Scientist: The target is a DinB-like domain-containing protein from a Planctomycetota bacterium: MNDSSAPLQLSSAEHLSRSLAAITALCEQVPEDQGSVRPETDSWSLNEILGHLLDEEREDFRARIQLLLEDPCEEWPAIDPETWVEERQYRHRSTRELLRLFQDERQRSIGWLRSLDDPDWYREKEHPSGSFSLRAGDLLLSWVAHDLAHIKQLARWHLSQNAEGFDPFRDDYAF

The starting antibody Fv, with heavy (HC) and light (LC) chains each numbered sequentially, is: VH: QVQLVQSGAEVKKPGSSVKVSCKASGYGLMESPMHWVRQAPGQGLEWIGYILALFRVTEYNQKFKDKATITADESTNTAYMELSSLRSEDTAVYYCARESDVHHYWGQGTLVTVSS VL: DIQMTQSPSTLSASVGDRVTITCSASSSVNYNHWYQQKPGKAPKLLIYTTNKLASGVPARFSGSGSGTEFTLTISSLQPDDFATYYCHQANNFPQTFGQGTKVEVK

Co-folded model of the target and the binder:
């Protein structure tokens, strides 16, 4: 049951916990040799999506909300998540290792959110680009949305693999 | 690394429409705003709007709200801007631009010429 | 809409000159940004958040200002600096640019 009167940090922790379960289900049974497959040249593999989720957890959403709530005068360190996917070589890492690392970070995030006492979700900071400002609540809800967007991406990855091993059958009736 | 490659120049007649594409390479999802900016010949820069494709958020300069439609295809990392009911004053170079913490990337520009 | 008005519209200068371009906003903004554009090329970010150099921008460029008045300074003009410069604000939508300042050879 969703309680719209619940503190934002608690309702968001519930959303992030459910998203973790969904991401886990979409990734945990994928064979290790399939996790590096990119459906198209400019698409990420499953491993790259997991690595990206891991980076965003540690160095974007949790980090930026923490700084804004705890040290609002501190500058946000610049981040470059899309470049990090290649730099940190996620494509060919173990799918299960990446999933476990993400699960561990998410549990830390949920624990931290649940520990917050009356946080000021209206605290605001200029984005490092200088083009807009973000409130802590904007980041919190964007974090939840970010999970859902990547769950869509994981589903598209699975759809691209769906026909493998089912020849001569087709899946186009569903579209 | 990250590049924004736009579709080629277009010559269009008044009253028609055009769809300009902007393909991002080097990242797997459009998680930061993709802006559209135009520059008429001999003129300055005008902001049209942006899309944050991951979150399905668009924002428009009110001047262009009935002229431009900004969309994106997440599966191909491509943003689109469609201009409708073209008039001669819509002749311009149209740029896509992406901002990140570290970089501001611009496409090479797409010249749209509207003439009878 | 916040109007950004640059001065001057055109500036003739020689290599080695100190160049100053000003930008006036019609209402207060937290920050401005500066872009450089050469003919046939896309704009390039020079200064963001009023006074921060973008990656790869030479130290001869600097920005300053607050509120409604902002300044771009080139301490010693180089041949590569002949271009058009645009002031930009993104504090309020719509985002707006100044009309541009063309820096040309004297």
């Amino acid at each position: 049951m969703n309680d719209s009167s619940a503190p934002l940090q608690l309702s968001s922790a519930e959303h992030l916990s459910r998203s973790l379960a969904a991401i886990t289900a979409l990734c945990e049974q994928v064979p290790e040799d399939q996790g590096s497959v990119r459906p198209e040249t400019d698409s990420w593999s499953l491993n790259e999506i997991l690595g990206h989720l891991l980076d965003e957890e540690r160095e974007d959403f949790r980090a930026r909300i923490q700084l804004l709530l705890e040290d609002p005068c501190e500058e946000w360190p610049a981040i470059d998540p899309e470049t990090w996917v290649e730099e940190r070589q996620y494509r060919h890492r173990s799918t299960r290792e990446l999933l476990r690392l993400f699960q561990d970070e998410r549990q830390r995030s949920i624990g931290w959110l649940r520990s917050l006492d009356d946080p000021d979700w209206y605290r605001e900071k200029e984005h490092p680009s200088g083009s807009f400002s973000l409130r802590a609540g904007d980041l919190l809800l964007s974090w939840v949305a970010h999970d859902l967007a990547h769950i869509k991406q994981l589903a598209r990855w699975h759809l691209s693999q769906n026909a493998e091993g089912f020849d001569p059958f087709r899946d186009d009736y569903a579209f | 690394q990250v590049q924004l490659v736009q579709s080629g120049a277009e010559v269009k007649k008044p009253g028609s429409s055009v769809k300009v594409s902007c393909k991002a390479s080097g990242y797997g999802l459009m998680e930061s705003p993709m802006h559209w900016v135009r520059q008429a010949p001999g003129q300055g820069l005008e902001w049209i709007g942006y899309i944050l494709a991951l979150f399905r958020v668009t924002e428009y300069n009110q001047k262009f709200k009935d002229k431009a439609t900004i969309t994106a295809d997440e599966s191909t990392n491509t943003a689109y801007m469609e201009l409708s009911s073209l008039r001669s004053e819509d002749t311009a170079v149209y740029y896509c631009a992406r901002e990140s913490d570290v970089h501001h990337y611009w496409g090479q520009g797409t010249l749209v010429t509207v003439s009878s | 809409d916040i109007q950004m008005t640059q001065s001057p519209s055109t500036l003739s200068a020689s290599v080695g000159d100190r160049v100053t371009i000003t930008c006036s906003a019609s209402s207060s903004v937290n920050y401005n940004h500066w872009y450089q554009q050469k003919p046939g090329k896309a704009p390039k970010l020079l200064i963001y958040t009023t006074n921060k150099l973008a990656s790869g921008v030479p130290a001869r460029f600097s920005g300053s200002g607050s509120g409604t008045e902002f300044t771009l300074t080139i301490s010693s003009l180089q041949p590569d600096d002949f271009a058009t410069y645009y002031c930009h604000q993104a504090n309020n939508f719509p985002q707006t640019f100044g009309q541009g300042t063309k820096v040309e050879v004297k």

Colleague: All structures and binding effects here are computed, and none has been tested experimentally.

Scientist: The first candidate has HC Arg98 to Tyr and LC His33 to Ser. Arg98, in CDR-H3, forms a salt bridge with target Glu82, and His33 grazes target Ser129. How does it compare with the starting reference?

Colleague: It is predicted to bind about as well, so the reference stays. Tyr98 hydrogen-bonds to and packs against Glu82, perhaps compensating for the salt bridge. Ser33 makes no lasting contact.

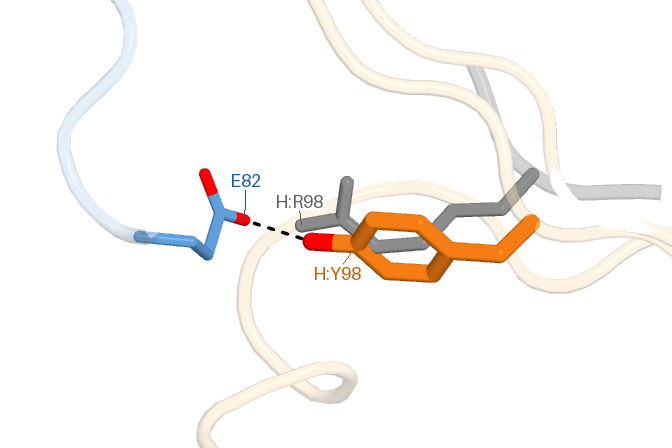
HC Arg98 to Tyr beside target Glu82, with the old side chain gray, the new one orange and target residues blue. The close-ups each come from a single predicted structure, whose polar contacts are dashed; the discussion ignores those that don't recur across predictions.

Scientist: HC Glu99 hydrogen-bonds to target Ser129 and Ser131. Does Glu99 to Val strengthen binding?

Colleague: No, modelled binding stays about the same, and Glu99 remains. Valine only brushes the serines, while HC Pro33 gains packing on target Phe132. Those hydrogen bonds seem dispensable.

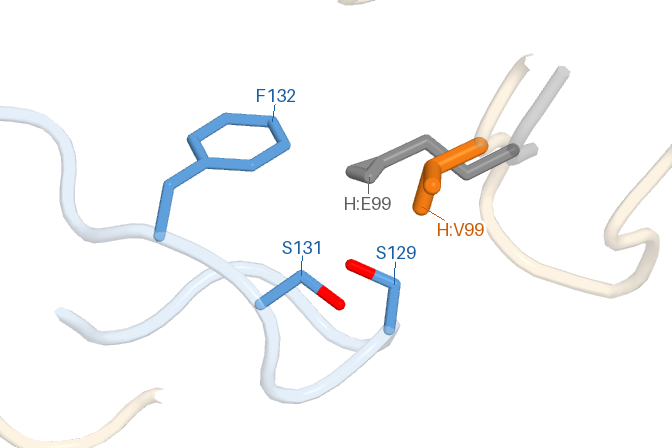
HC Glu99 to Val with target Ser129, Ser131 and Phe132.

Scientist: HC Asp101 forms a salt bridge with target Arg64, hydrogen-bonds to His127 and the Ile79 backbone, and packs on Ala78, Ile79 and Pro128. Is Asp101 to Asn tighter, looser or the same?

Colleague: Looser, by prediction, and the complex can't be placed reliably. Asparagine has nearly the same shape but no charge, so the pairing with Arg64 probably matters. Asp101 stays.

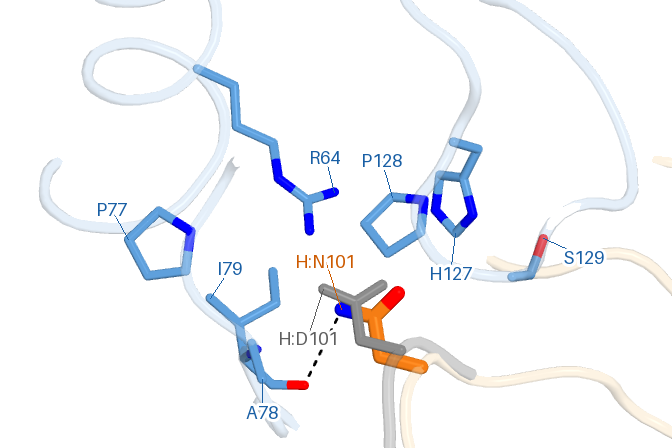
HC Asp101 to Asn amid target Arg64, Ala78, Ile79, His127 and Pro128.

Scientist: HC Phe55, in CDR-H2, skims target Ser142 and Ala145, and LC Gln95 skims target Ser131. Does combining Phe55 to His with Gln95 to Trp do anything?

Colleague: Yes, it weakens predicted binding, so both are dropped. No dependable pose emerges, and the faint original contacts don't explain the loss or identify the responsible mutation.

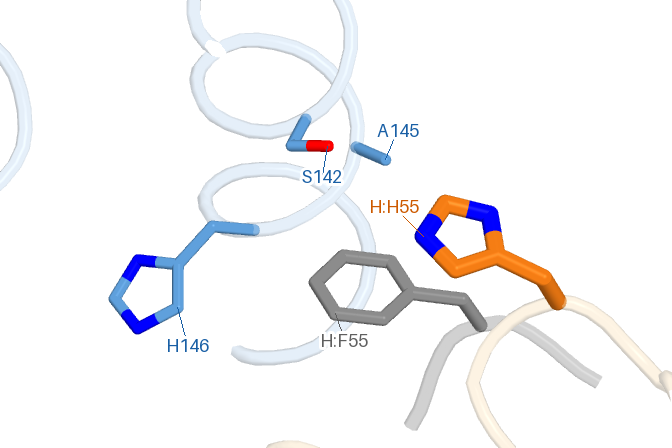
HC Phe55 to His near target Ser142, Ala145 and His146.

Scientist: LC Tyr31, in CDR-L1, rests against target Glu126. Does Tyr31 to Leu strengthen or weaken the complex?

Colleague: Neither, in the model, so Tyr31 stays. Leucine packs on Glu126 and also Gly130, suggesting that an aromatic ring is optional here.

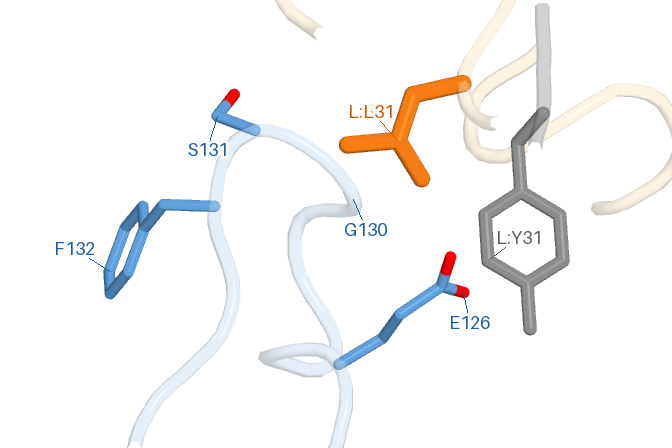
LC Tyr31 to Leu with target Glu126, Gly130, Ser131 and Phe132.

Scientist: HC Gly26, in CDR-H1, has no stable contact, and HC Ser100 just reaches target Ser129. How do Gly26 to Tyr and Ser100 to Thr together compare with the reference?

Colleague: This candidate is predicted to bind more tightly and becomes the reference. Tyr26 lies against target Asp42, Ser43 and Trp44, with a backbone-to-backbone hydrogen bond to Asp42. Thr100 only brushes Glu82 and Ser129. Covering that target loop plausibly helps, though this pair can't separate the contributions.

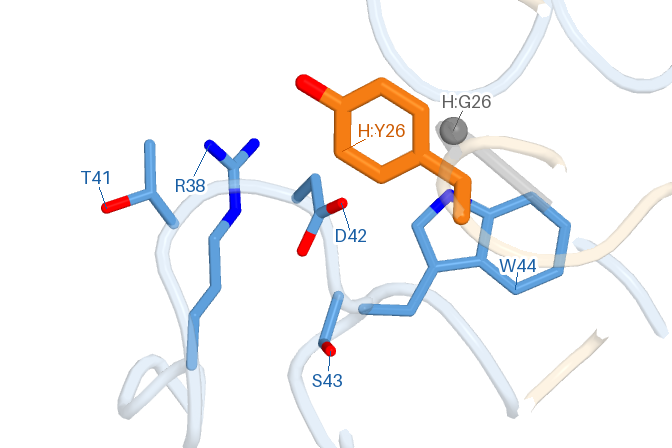
HC Gly26 to Tyr beside target Arg38 and Thr41 through Trp44, with the old binder overlaid on the new pose.

Scientist: HC Leu54 packs on the target's helical Ala145. Does Leu54 to Met strengthen binding?

Colleague: No, computed binding is about level, and Leu54 remains. Methionine spreads over Ser142, Ala145 and His146, but HC Tyr26 loses its packing on target Ser43, possibly offsetting that.

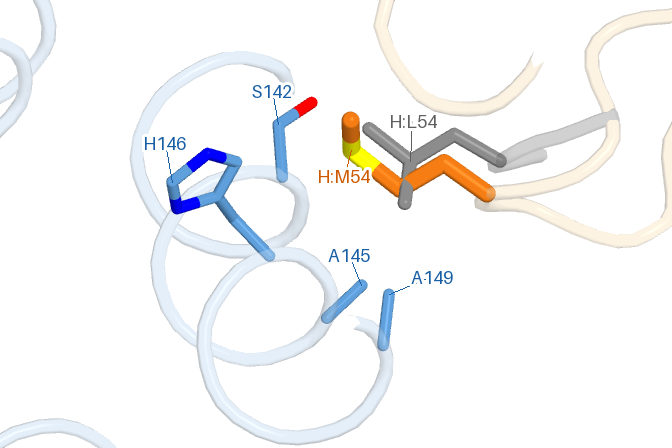
HC Leu54 to Met along target Ser142, Ala145, His146 and Ala149.

Scientist: Next come HC Glu99 to Leu and LC Ala90 to Tyr. Glu99 hydrogen-bonds to target Ser129 and Ser131 and packs on Ser129; Ala90, in CDR-L3, grazes Ser131. Your verdict?

Colleague: Much looser in the prediction, with no trustworthy pose, so neither is kept. Since valine is tolerated at 99, lost hydrogen bonds alone seem insufficient. Either larger replacement might crowd this target loop.

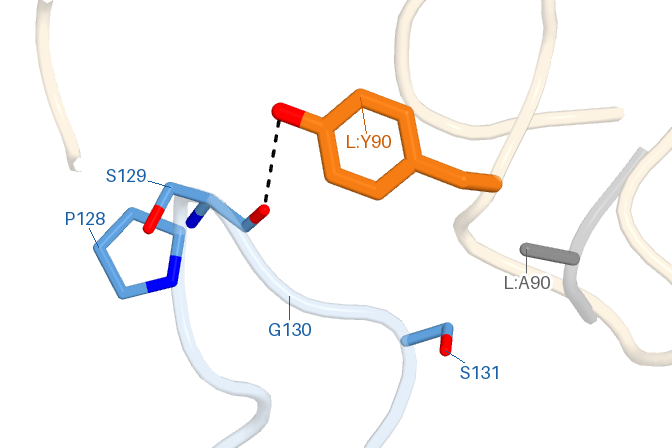
LC Ala90 to Tyr next to target Pro128 through Ser131.

Scientist: HC Tyr27 leans on target Trp44, and HC Leu54 on target Ala145. Does Tyr27 to Glu with Leu54 to Tyr affect binding?

Colleague: Yes, it is expected to weaken it, and the reference holds. Glu27 hydrogen-bonds to target Gln153 and forms a salt bridge with Arg156, while Tyr54 packs on Ala149. However, HC Tyr26 loses its Asp42 backbone bond and Ser43 packing. The new polar contacts may not repay a poorer hold on that loop.

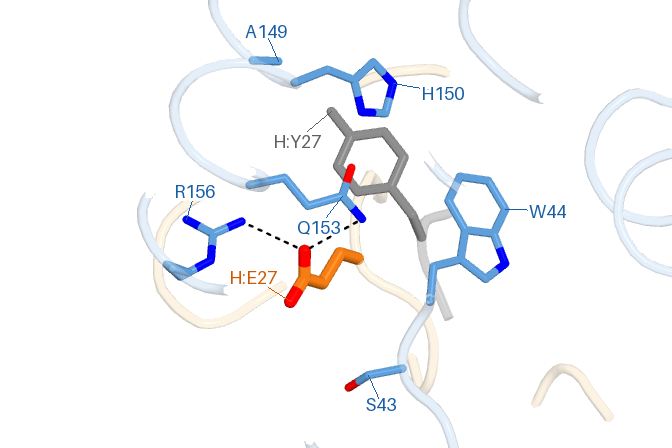
HC Tyr27 to Glu with target Ser43, Trp44, Gln153 and Arg156.

Scientist: HC Gly28 is in faint contact with target Glu82, as is LC Asn30 with target Glu126. Do Gly28 to Pro and Asn30 to Lys strengthen or weaken the complex?

Colleague: They strengthen it in the model, giving a new reference. Pro28 packs on target Trp44, and Lys30 forms a salt bridge with Glu126. HC Tyr26 also gains target Arg38 and a hydrogen bond to the Thr41 backbone. A stiffer CDR-H1, the charge pairing, or both could be responsible.

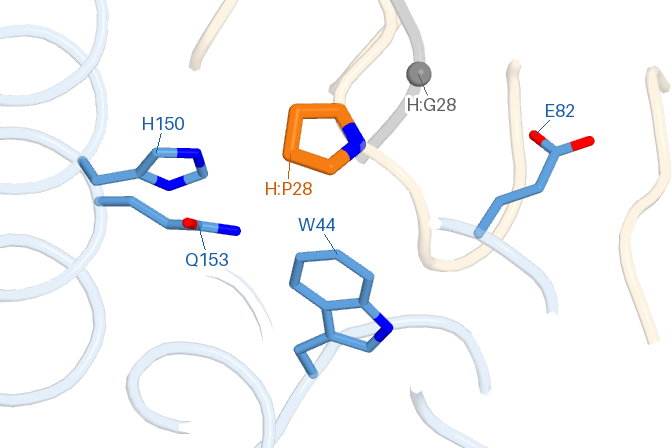
HC Gly28 to Pro near target Trp44, Glu82, His150 and Gln153.

Scientist: HC Thr100 lightly touches target Glu82 and Ser129. How does the Thr100 to Tyr candidate bind?

Colleague: More weakly than the reference, by prediction, so Thr100 stays. Tyrosine hardly engages Glu82, and HC Tyr105 loses its hydrogen bond and packing there. The large ring may disturb its CDR-H3 neighbors.

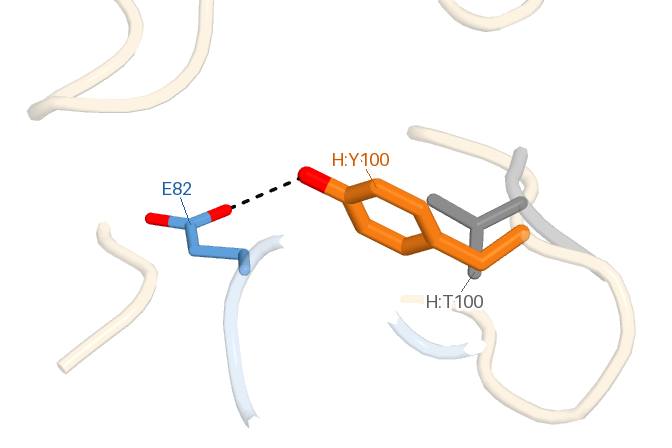
HC Thr100 to Tyr beside target Glu82.

Scientist: HC Thr58, in CDR-H2, makes no consistent target contact. Does Thr58 to Ala strengthen binding?

Colleague: Yes, predicted binding improves, and this becomes the reference. Ala58 makes no steady contact either. HC His103 gains packing on target Glu82 while other packing is lost, so the contacts offer no clear explanation.

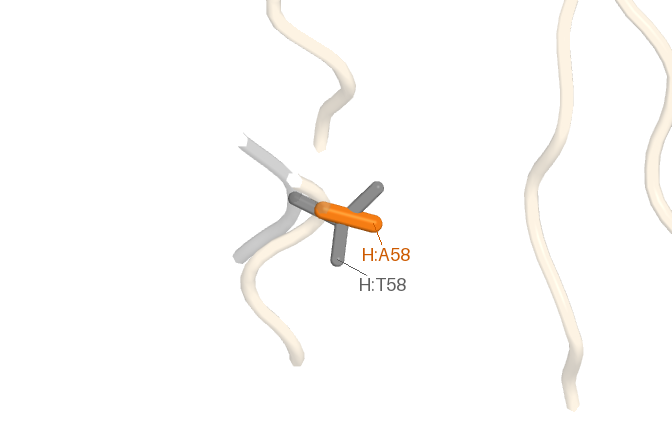
HC Thr58 to Ala, with no target residue near enough to draw.

Scientist: HC Tyr26 now covers target Thr41 through Trp44, hydrogen-bonding to the Thr41 and Asp42 backbones, and HC Pro28 sits on Trp44. Tyr26 to Gly with Pro28 to Gln: tighter, looser or the same?

Colleague: Far looser, as modelled, and both are discarded. Gly26 merely grazes Asp42, Gln28 grazes target Gln153, and HC Tyr27 comes off target Trp44 and Pro81. CDR-H1 apparently loses most of its grip around Trp44.

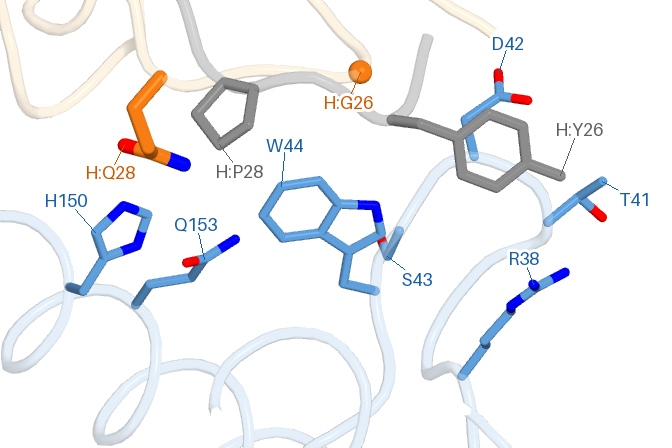
HC Tyr26 to Gly and Pro28 to Gln with target Arg38, Thr41 through Trp44, His150 and Gln153.

Scientist: With Tyr26 on that same loop and LC Ala90 brushing target Ser131, does HC Tyr26 to Asp plus LC Ala90 to Leu change anything?

Colleague: Yes, it greatly weakens computed binding, so the reference stands. Asp26 packs only on target Asp42, bringing like charges together, and Leu90 contacts target Gly130. Lost aromatic packing is a likely cost, but added bulk at 90 may contribute.

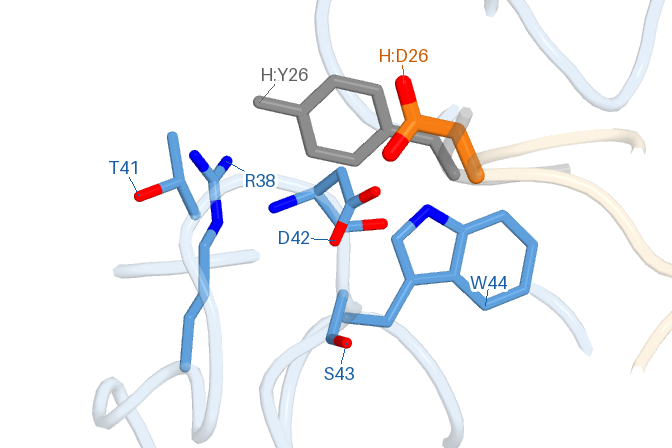
HC Tyr26 to Asp facing target Arg38 and Thr41 through Trp44.

Scientist: Does HC Tyr26 to Gly alone, at that same Thr41 to Trp44 contact, strengthen or weaken the complex?

Colleague: It weakens the modelled complex, and Tyr26 stays. Glycine retains only a faint touch on target Asp42, which supports a role for the tyrosine itself. The drop is smaller than with Pro28 to Gln included, suggesting that proline matters too.

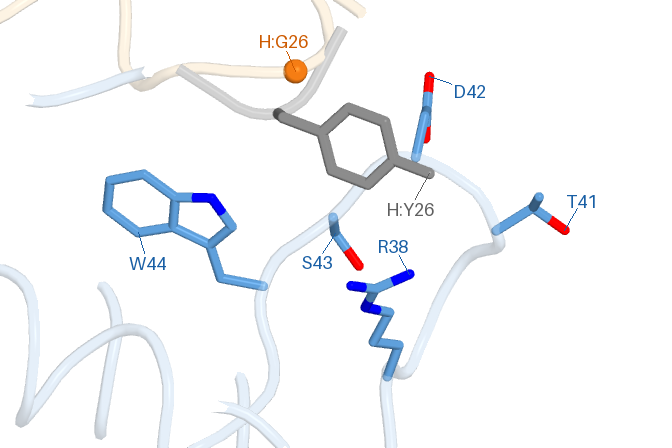
HC Tyr26 to Gly opposite target Arg38 and Thr41 through Trp44.

Scientist: HC Met30 packs on target Ala149 and His150, and HC Val102 on target Asp80. How does a candidate with Met30 to Phe and Val102 to Ile compare?

Colleague: It is expected to bind more tightly and takes over as the reference. Both residues keep their partners, and HC Tyr26 gains a hydrogen bond to target Arg38. Slightly larger hydrophobic side chains may fit these surfaces better, though neither is assessed alone.

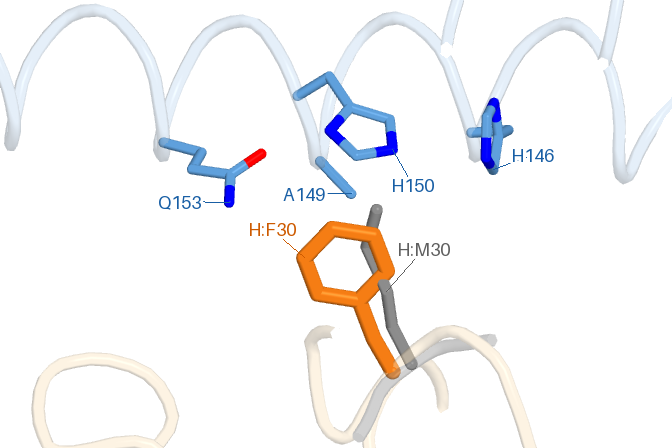
HC Met30 to Phe against target His146, Ala149, His150 and Gln153.

Scientist: HC His103 hydrogen-bonds to target Asp80, while LC Asn32 has no regular target contact. Do His103 to Lys and Asn32 to Ala strengthen binding?

Colleague: Yes, in the prediction, and both are kept. Lys103 packs on Asp80 and forms a salt bridge, while HC Ile102 shifts to target Ala78 and Pro128. Lysine is more reliably positive than histidine, which probably suits Asp80. Ala32 stays out of contact, though it could act indirectly.

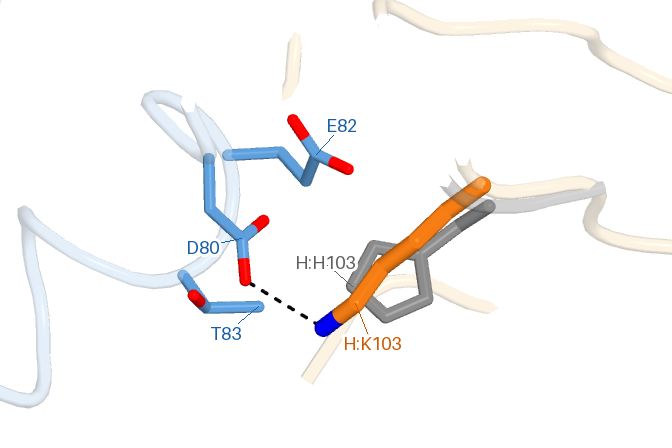
HC His103 to Lys with target Asp80, Glu82 and Thr83.

Scientist: Which design is best overall?

Colleague: That last candidate, predicted to bind far better than the start, with a confidently modelled interface. It carries HC Tyr26, Pro28, Phe30, Ala58, Thr100, Ile102 and Lys103, plus LC Lys30 and Ala32: VH: QVQLVQSGAEVKKPGSSVKVSCKASYYPLFESPMHWVRQAPGQGLEWIGYILALFRVAEYNQKFKDKATITADESTNTAYMELSSLRSEDTAVYYCARETDIKHYWGQGTLVTVSS VL: DIQMTQSPSTLSASVGDRVTITCSASSSVKYAHWYQQKPGKAPKLLIYTTNKLASGVPARFSGSGSGTEFTLTISSLQPDDFATYYCHQANNFPQTFGQGTKVEVK

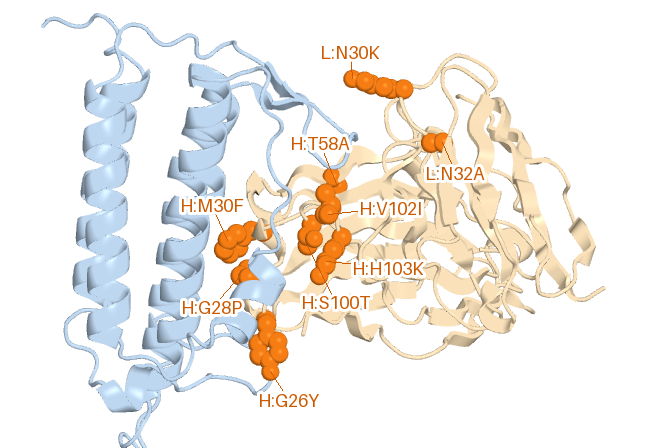
The final complex, with the target pale blue, the binder pale orange and side chains that differ from the start as orange spheres.

Scientist: So what does this target want from a binder?

Colleague: The predictions favor two anchors: tyrosine at HC 26 across the target loop from Arg38 to Trp44, and negatively charged HC Asp101 against target Arg64. HC Tyr27 and Pro28 add ring packing on Trp44. HC Glu31 hydrogen-bonds to target His52, His146 and His150, though it is never varied.

The favored combinations also put hydrophobic side chains at HC 30 and 102, and lysines at HC 103 and LC 30, facing target Asp80 and Glu126. Alanine is preferred to threonine at HC 58 for unclear reasons, while HC Val99, HC Met54 and LC Leu31 are simply tolerated.

The models argue against neutralizing Asp101, stripping away Tyr26 or placing a bulky ring at HC 100. Enlarging LC Ala90 or making HC 27 acidic also looks risky, although that evidence comes only from paired mutations.